Side-chain variants of a nanobody against Clostridium FliT

The starting design was a nanobody (VHH) that sat against the helices of the flagellar protein FliT from Clostridium, touching them with all three of its complementarity-determining regions (CDRs). All structures and binding outcomes described here were predicted by computation, and none was measured in an experiment.

Target sequence: MNNEMERYKELSKSMLDALEKEDYDEFDSLLYKRQEIIDSFTENNDSDYFEVLYDKYDIKSIDMKMKRLLRKYIENTKTEIKEYKLKMQSNESYISVKKENINIFSKRV

Starting nanobody sequence: EVQLVESGGGLVQPGGSLRLSCAASGFLFFLYAMSWVRQAPGKGLEWVATISNFDGITDYVDSVKGRFTISRDNAKKSLYLQMNSLRAEDTAVYYCAAVLEFLRLLGGGFMYRGQGTLVTVSS

Co-folded model of the target and the binder:
């Protein structure tokens, strides 16, 4: 009964809270935990089921709030976000992929 | 297993056009921002363009703005790059890449990358 999508939703709510508090280290930590759930569904070939549950639990509304908030912070050129982005570019632990690691510092200067 | 398979590269004259495609499988495509990155001979990777996963917002490196158009089709799990007015400096291997939107916005790197397709712009 307790399932990974309830945990996924709770992680998403915690991520929004961390972002509202501008706690980017906590946000990043929670994002990795949420990614583990994505990876589990991917490895079990449950991708279609994940998409149905993602819609059922209305995760998109939480994600869109977070996206809007992050874009606002970036647009306002917040020093903390700039410093965090530089930290992430130098820390390859965020590029945890099965095929290849790519370290790209390219989008905005 | 995750796969990103690029196609559509080739030899084209300056001023010409190409359309690149990327077929994705084995991951939750709809959750990822999708990007094109390129590597010119003897150079490092350069980000070219990104398209967001929910709202379709696009962003481009300045050198390609107005010439390149990124698009995606979530139902087909496909990513596209329309390249117009090609220049010699666009010569590169072009890679399809996936990143979680939040990592991308925070300056994080890509989680998955394909094998690439070669674009050569030459007289």
């Amino acid at each position: 009964m307790n399932n990974e999508m309830e945990r996924y939703k709770e992680l998403s709510k915690s991520m929004l809270d961390a972002l509202e508090k501008e706690d980017y280290d906590e946000f990043d930590s929670l994002l990795y935990k949420r990614q583990e759930i994505i990876d589990s569904f991917t490895e079990n070939n449950d991708s279609d089921y994940f998409e149905v549950l993602y819609d059922k639990y209305d995760i998109k509304s939480i994600d869109m709030k977070m996206k809007r908030l992050l874009r606002k912070y970036i647009e306002n050129t917040k020093t903390e976000i700039k410093e965090y982005k530089l930290k992430m570019q130098s820390n390859e632990s965020y590029i945890s992929v099965k095929k290849e690691n790519i370290n790209i510092f390219s989008k905005r200067v | 297993e995750v796969q990103l398979v690029e196609s559509g590269g080739g030899l084209v004259q300056p001023g010409g056009s190409l359309r690149l495609s990327c077929a994705a499988s084995g991951f939750l495509f709809f959750l990822y921002a999708m990007s094109w990155v390129r590597q010119a001979p003897g150079k490092g990777l350069e980000w070219v363009a990104t398209i967001s996963n929910f709202d379709g917002i696009t962003d481009y490196v300045d050198s390609v703005k107005g010439r390149f158009t990124i698009s995606r089709d979530n139902a087909k799990k496909s990513l596209y790059l329309q390249m117009n007015s090609l220049r010699a400096e666009d010569t590169a291997v072009y890679y399809c890449a996936a990143v979680l939107e939040f990592l991308r916005l925070l300056g994080g790197g890509f989680m998955y990358r394909g094998q690439g397709t070669l674009v050569t712009v030459s007289s």

Residues were numbered sequentially along each chain, without an antibody scheme. In CDR1, L28, F30 and L31 covered a largely hydrophobic target patch around I38, F50 and Y54, while Y32 hydrogen-bonded to target Q35. In CDR2, N53 hydrogen-bonded to target K67, and D55 formed salt bridges with target K67 and R71. CDR3 added a salt bridge from E101 to the same lysine and spread F102, L103, L105 and L106 over a second hydrophobic patch, comprising target F27, L31, M66, L70 and I74.

The first step was L28R in CDR1, and predicted affinity fell sharply. The leucine had rested against target I38, S47 and F50, whereas the arginine variant could not be placed reliably. A long, charged side chain probably suited this mostly nonpolar site poorly.

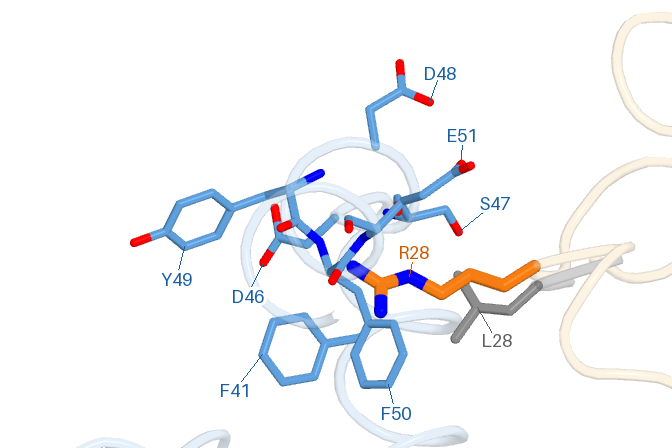
L28R, with the variant laid onto the earlier pose, showing the old side chain in gray, the new one in orange and target residues including S47, D48 and F50 in blue. Only one of the repeated predictions is pictured each time, with dashes for its possible hydrogen bonds; a bond that most other predictions lack is treated as absent in the text.

With G109I in CDR3, computed binding stayed about the same. The glycine had no consistent partner, and the isoleucine reached target Y94 and F105 in a shifted pose. The added contact brought no net benefit, and the edit was not kept.

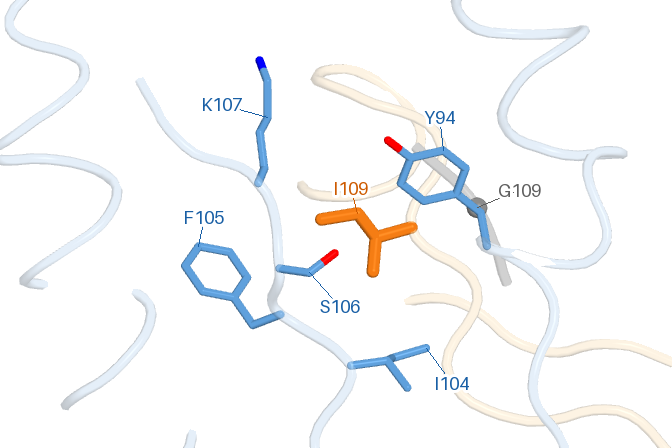
G109I near target Y94 and F105, with the old binder laid onto the new pose.

L100W, also in CDR3, left predicted affinity essentially unchanged. The leucine had only grazed target Q35 and I38, while the tryptophan lay against target L31 and Q35. However, the binder moved, separating its F102 and L106 from target F27 and its L103 from target L31. Gains and losses may have cancelled, and the starting design stood.

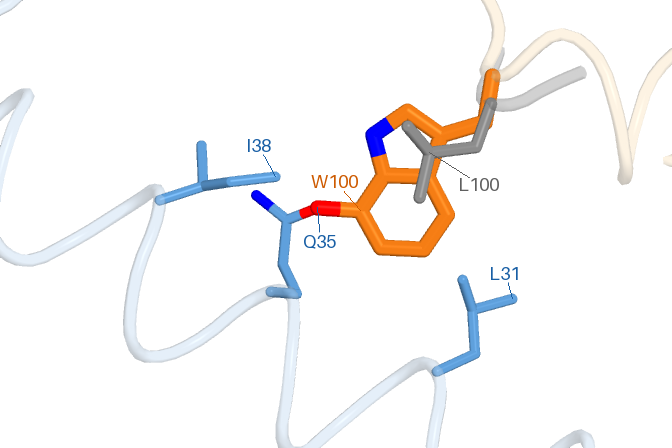
L100W beside target L31, Q35 and I38.

The CDR3 edit F110R was predicted to diminish binding. The phenylalanine had leaned on target I102, but the arginine found no lasting contact and the pose changed. Losing that nonpolar pairing was a plausible cause.

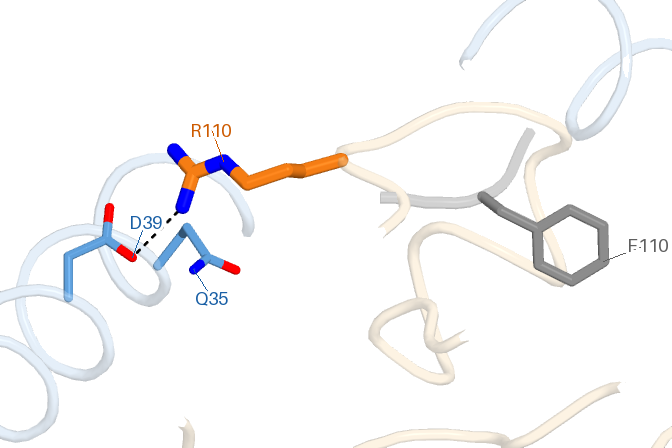
F110R with target Q35 and D39, the old binder laid onto the new pose.

At the neighboring position, M111D lowered computed binding. Methionine had packed against target Q35, whereas aspartate only brushed target S106 in a displaced pose. The short, charged side chain apparently could not replace methionine's flexible packing surface.

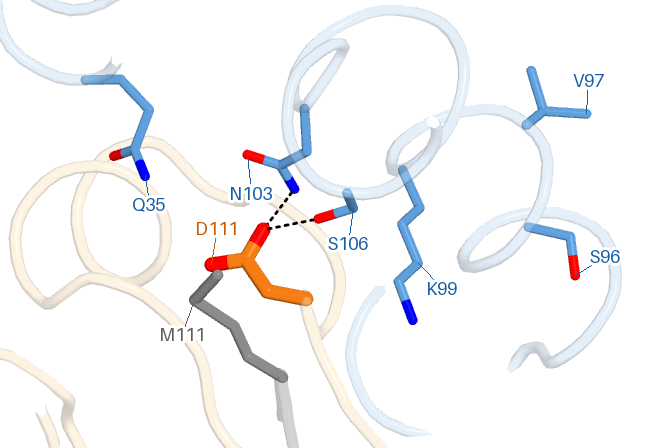
M111D with target residues including Q35 and S106.

The next step combined L103H and L105A in CDR3, and the variant was predicted to bind worse. Histidine preserved the contact with target L31. Alanine gave up the leucine's hold on target L70 and I74 and, as the binder moved, barely reached target D28 and F105. Reduced hydrophobic burial was a likely cost, although neither edit could be blamed alone.

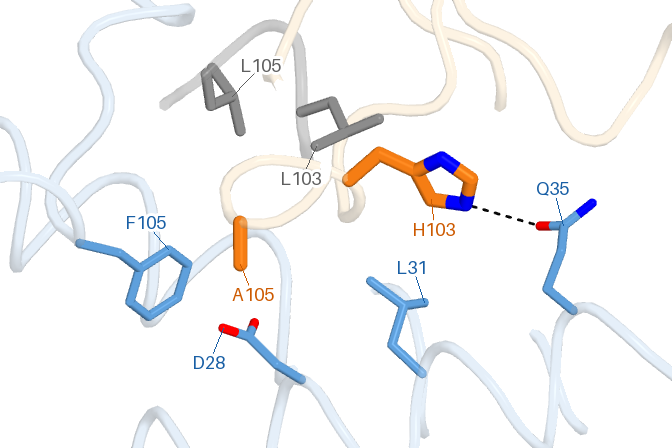
L103H and L105A with target D28, L31, Q35 and F105, the old binder laid onto the new pose.

When L31W and Y32H were made together in CDR1, predicted affinity fell steeply. Binder L31 had nestled among target I38, F50 and Y54, and binder Y32 had hydrogen-bonded to target Q35. No dependable pose emerged for the variant. Crowding by tryptophan, loss of the hydrogen bond, or both could have been responsible.

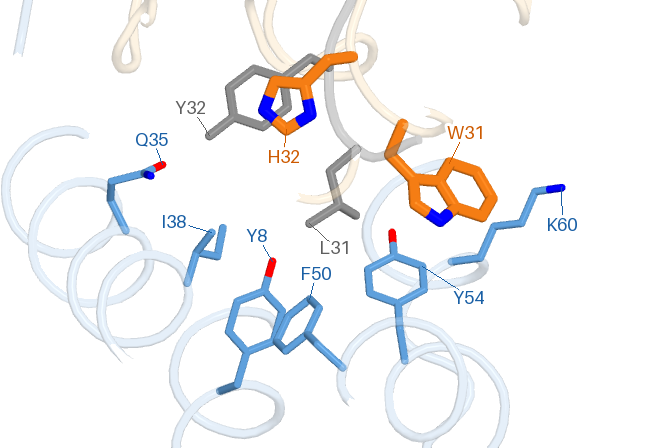
L31W and Y32H among target Q35, I38, F50 and Y54.

L105I in CDR3 made little difference to computed binding. The side chain moved from target L70 and I74 to K67, and in the altered pose binder F102 and L106 left target F27, while binder L103 left target L31. The contacts did not explain why these losses were tolerated. The starting design remained the best design so far.

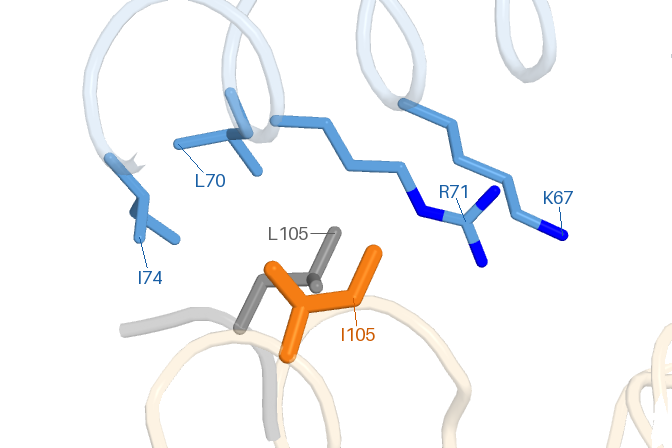
L105I beside target K67, L70, R71 and I74.

L28P in CDR1 was predicted to boost binding. Proline touched the same target residues as leucine, namely I38, S47 and F50, so new partners did not account for the gain. Its ring restricts the backbone and may have steadied the loop while keeping the contact nonpolar. This variant became the best design so far.

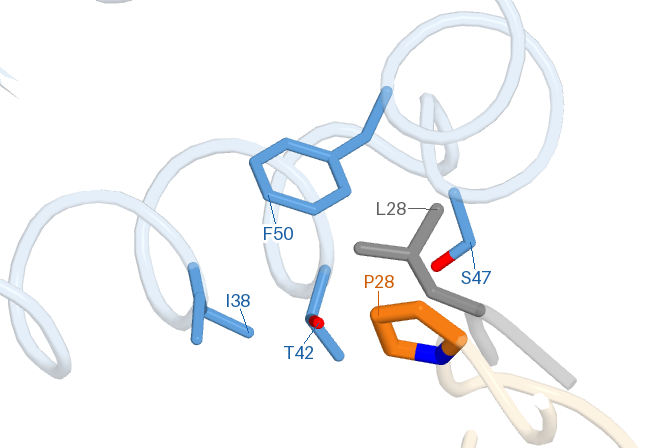
L28P beside target I38, T42, S47 and F50.

L100W was then made on the design carrying P28, and computed binding went down markedly. Leucine had here packed against target Q35, and tryptophan added target L31. The pose shifted, with binder E101 gaining a salt bridge to target K67 and binder M111 losing target Q35. The contacts gave no clear reason for so large a drop, but an edit tolerated in one background had proved costly in another.

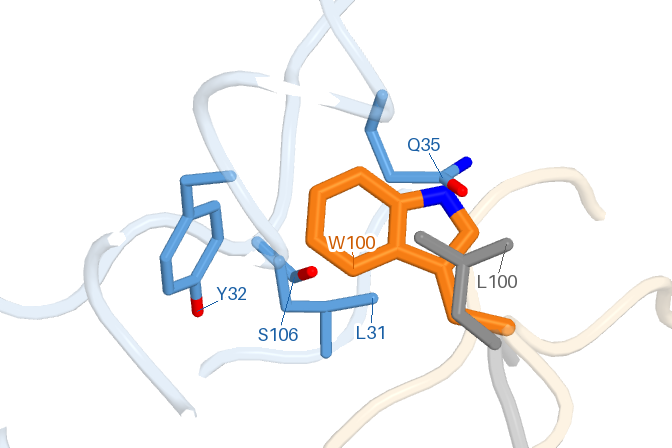
L100W with target L31, Y32, Q35 and S106.

The CDR3 variant L105V was predicted to bind far worse. Leucine had spanned target L70 and I74, whereas valine scarcely met L70. As the binder moved, its E101 stopped packing against target K67 and switched its salt bridge from target R71 to K67, and its R104 drew away from the like charge of R71. Since isoleucine had been tolerated earlier, valine may simply have been too short.

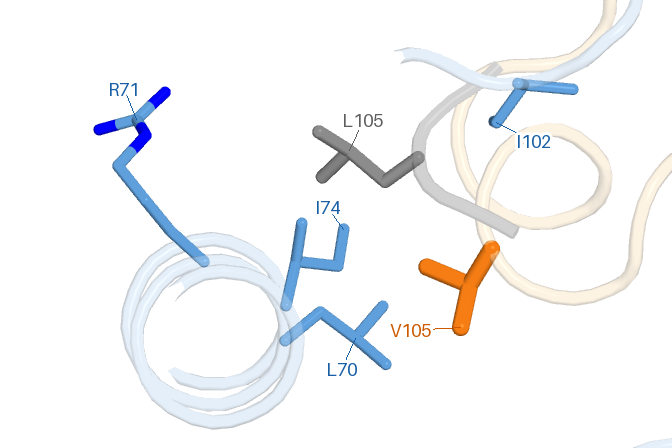
L105V with target L70, R71, I74 and I102.

F30W in CDR1 brought a large fall in predicted affinity. Tryptophan retained the contacts with target F50, E51 and Y54 and even added a hydrogen bond to E51, but the pose changed. The larger ring may have disturbed the binder's seating, a cost that the contacts alone did not reveal.

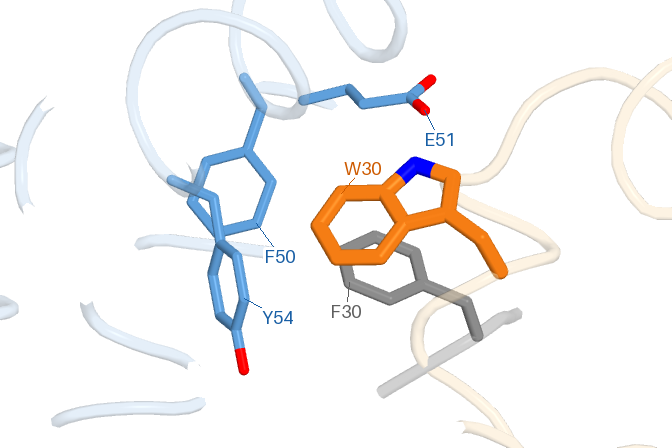
F30W against target F50, E51 and Y54.

With L100Q in CDR3, predicted affinity rose. The leucine's packing against target Q35 gave way to light contact with target L31, R34 and Q35. In the adjusted pose, binder E101 gained a salt bridge to target K67 and binder F110 settled against target I102. A neutral, polar side chain may have suited this partly polar spot and let other residues engage. Q100 was carried forward with P28.

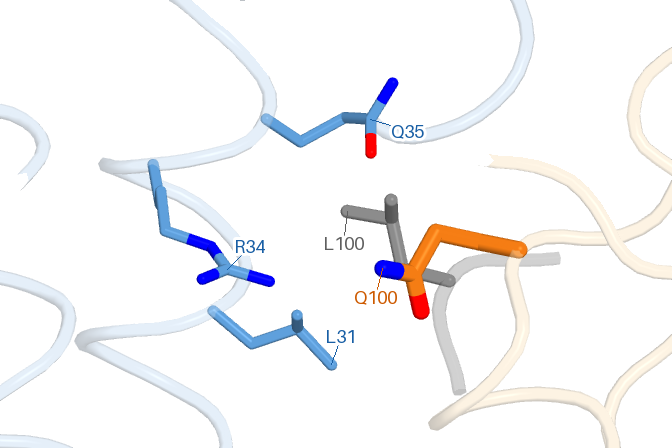
L100Q near target L31, R34 and Q35.

D55W in CDR2 was predicted to diminish binding greatly. Aspartate had paired with target K67 and R71, while tryptophan merely skimmed target M64. The binder shifted, its N53 lost its hydrogen bonds to target K67, and its F54 left target Y54. The negative charge seemed to anchor this loop at the basic patch.

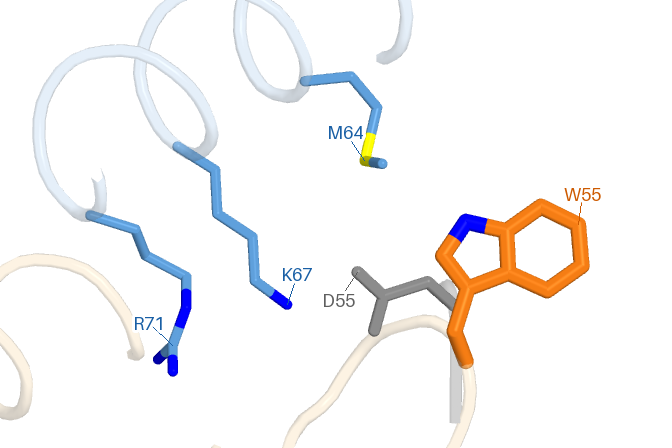
D55W beside target M64, K67 and R71.

Pairing T50R in CDR2 with G108L in CDR3 sent computed binding down. Position 50 had no stable target contact before or after. Position 108 exchanged a faint touch on target F105 for one on D28, which binder L106 also met in the new pose. These contacts neither explained the decline nor separated the edits.

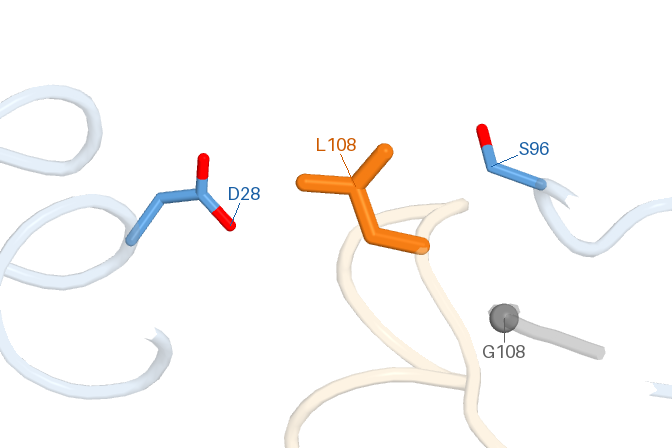
G108L with target D28 and S96, the old binder laid onto the new pose.

After I57L in CDR2, predicted affinity held roughly level. Both isomers lay against target R71, suggesting that branching mattered little there. The best design so far kept its isoleucine.

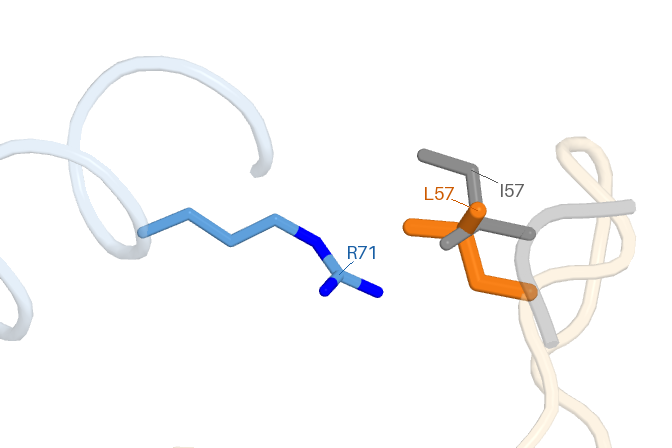
I57L beside target R71.

A variant with S35D in CDR1 and G108D in CDR3 was predicted to bind worse. Position 35 remained without a steady partner, and position 108 lost its slight contact with target F105. The pose moved and binder Q100 gained a hydrogen bond to target Q35. Either unpaired charge might have carried a cost, possibly within the nanobody itself.

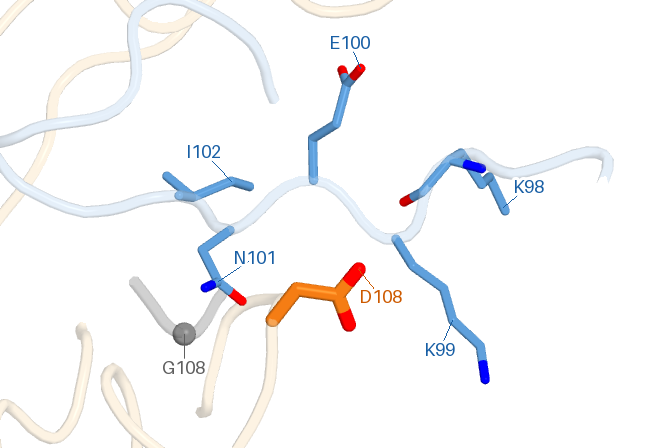
G108D with the target stretch from K98 to I102.

Q100D and M111D together in CDR3 reduced predicted affinity. D100 still grazed target L31 and Q35 but no longer R34, and D111 lost the methionine's packing on Q35. The pose changed, and binder Y32 also lost its hydrogen bond to that glutamine. M111D had been unfavorable alone, so the effect of Q100D remained uncertain.

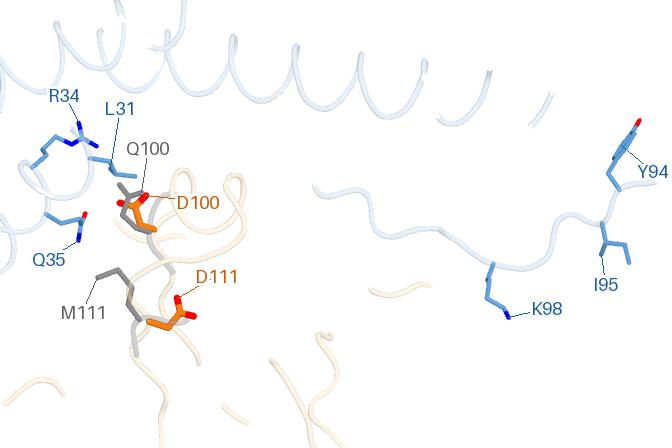
Q100D and M111D with target residues including L31, R34 and Q35.

N53D in CDR2 was combined with L103F in CDR3, and computed binding went up. Aspartate replaced the asparagine's hydrogen bonds to target K67 with a salt bridge, and phenylalanine extended the leucine's contact with target L31 to target Y32 and Q35. In the shifted pose, binder Q100 packed against target Q35, while binder F54, F102 and F110 parted from target Y54, F27 and I102, respectively. Charge pairing, broader packing or both could have supplied the gain, and both edits were kept.

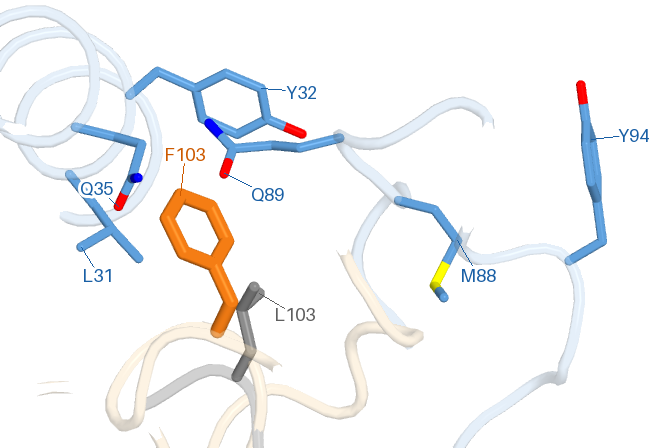
L103F with target residues including L31, Y32 and Q35.

The best design overall carried L28P, N53D, L100Q and L103F. It was predicted to bind far better than the starting design, and its interface was modelled with confidence.

Final nanobody sequence: EVQLVESGGGLVQPGGSLRLSCAASGFPFFLYAMSWVRQAPGKGLEWVATISDFDGITDYVDSVKGRFTISRDNAKKSLYLQMNSLRAEDTAVYYCAAVQEFFRLLGGGFMYRGQGTLVTVSS

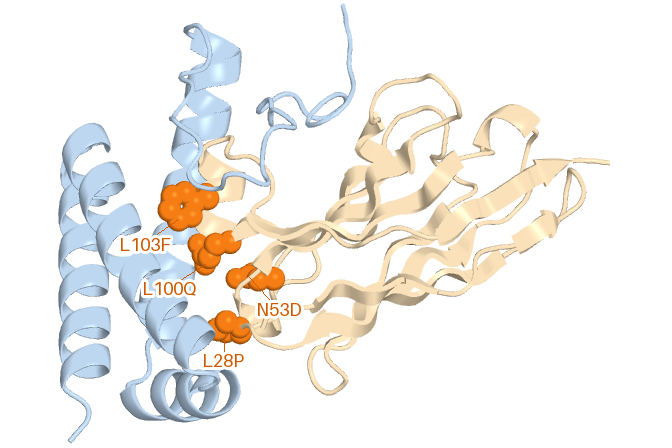
The final complex, with the target in pale blue, the binder in pale orange and side chains that differ from the start as orange spheres.

Taken together, the predictions favored a binder that covered both hydrophobic patches of FliT and met its basic patch with acidic side chains. Around target I38, F50 and Y54, they favored binder P28, F30 and L31, all nonpolar. Target K67 and R71 were best matched by binder D53, D55 and E101. The patch around target F27, L31 and L70 was served by large hydrophobic side chains at binder positions 102, 103, 105 and 106, although F103 and D53 were supported only as a pair. Near target Q35, the preference was for uncharged binder Y32, Q100 and M111.

The predictions argued against arginine at binder position 28 or 110, aspartate at 111, a shortened side chain at 105, and tryptophan at 30, 55 or, once P28 was present, 100. An added contact did not by itself raise predicted affinity, so each side chain had to be judged together with the rest of the interface.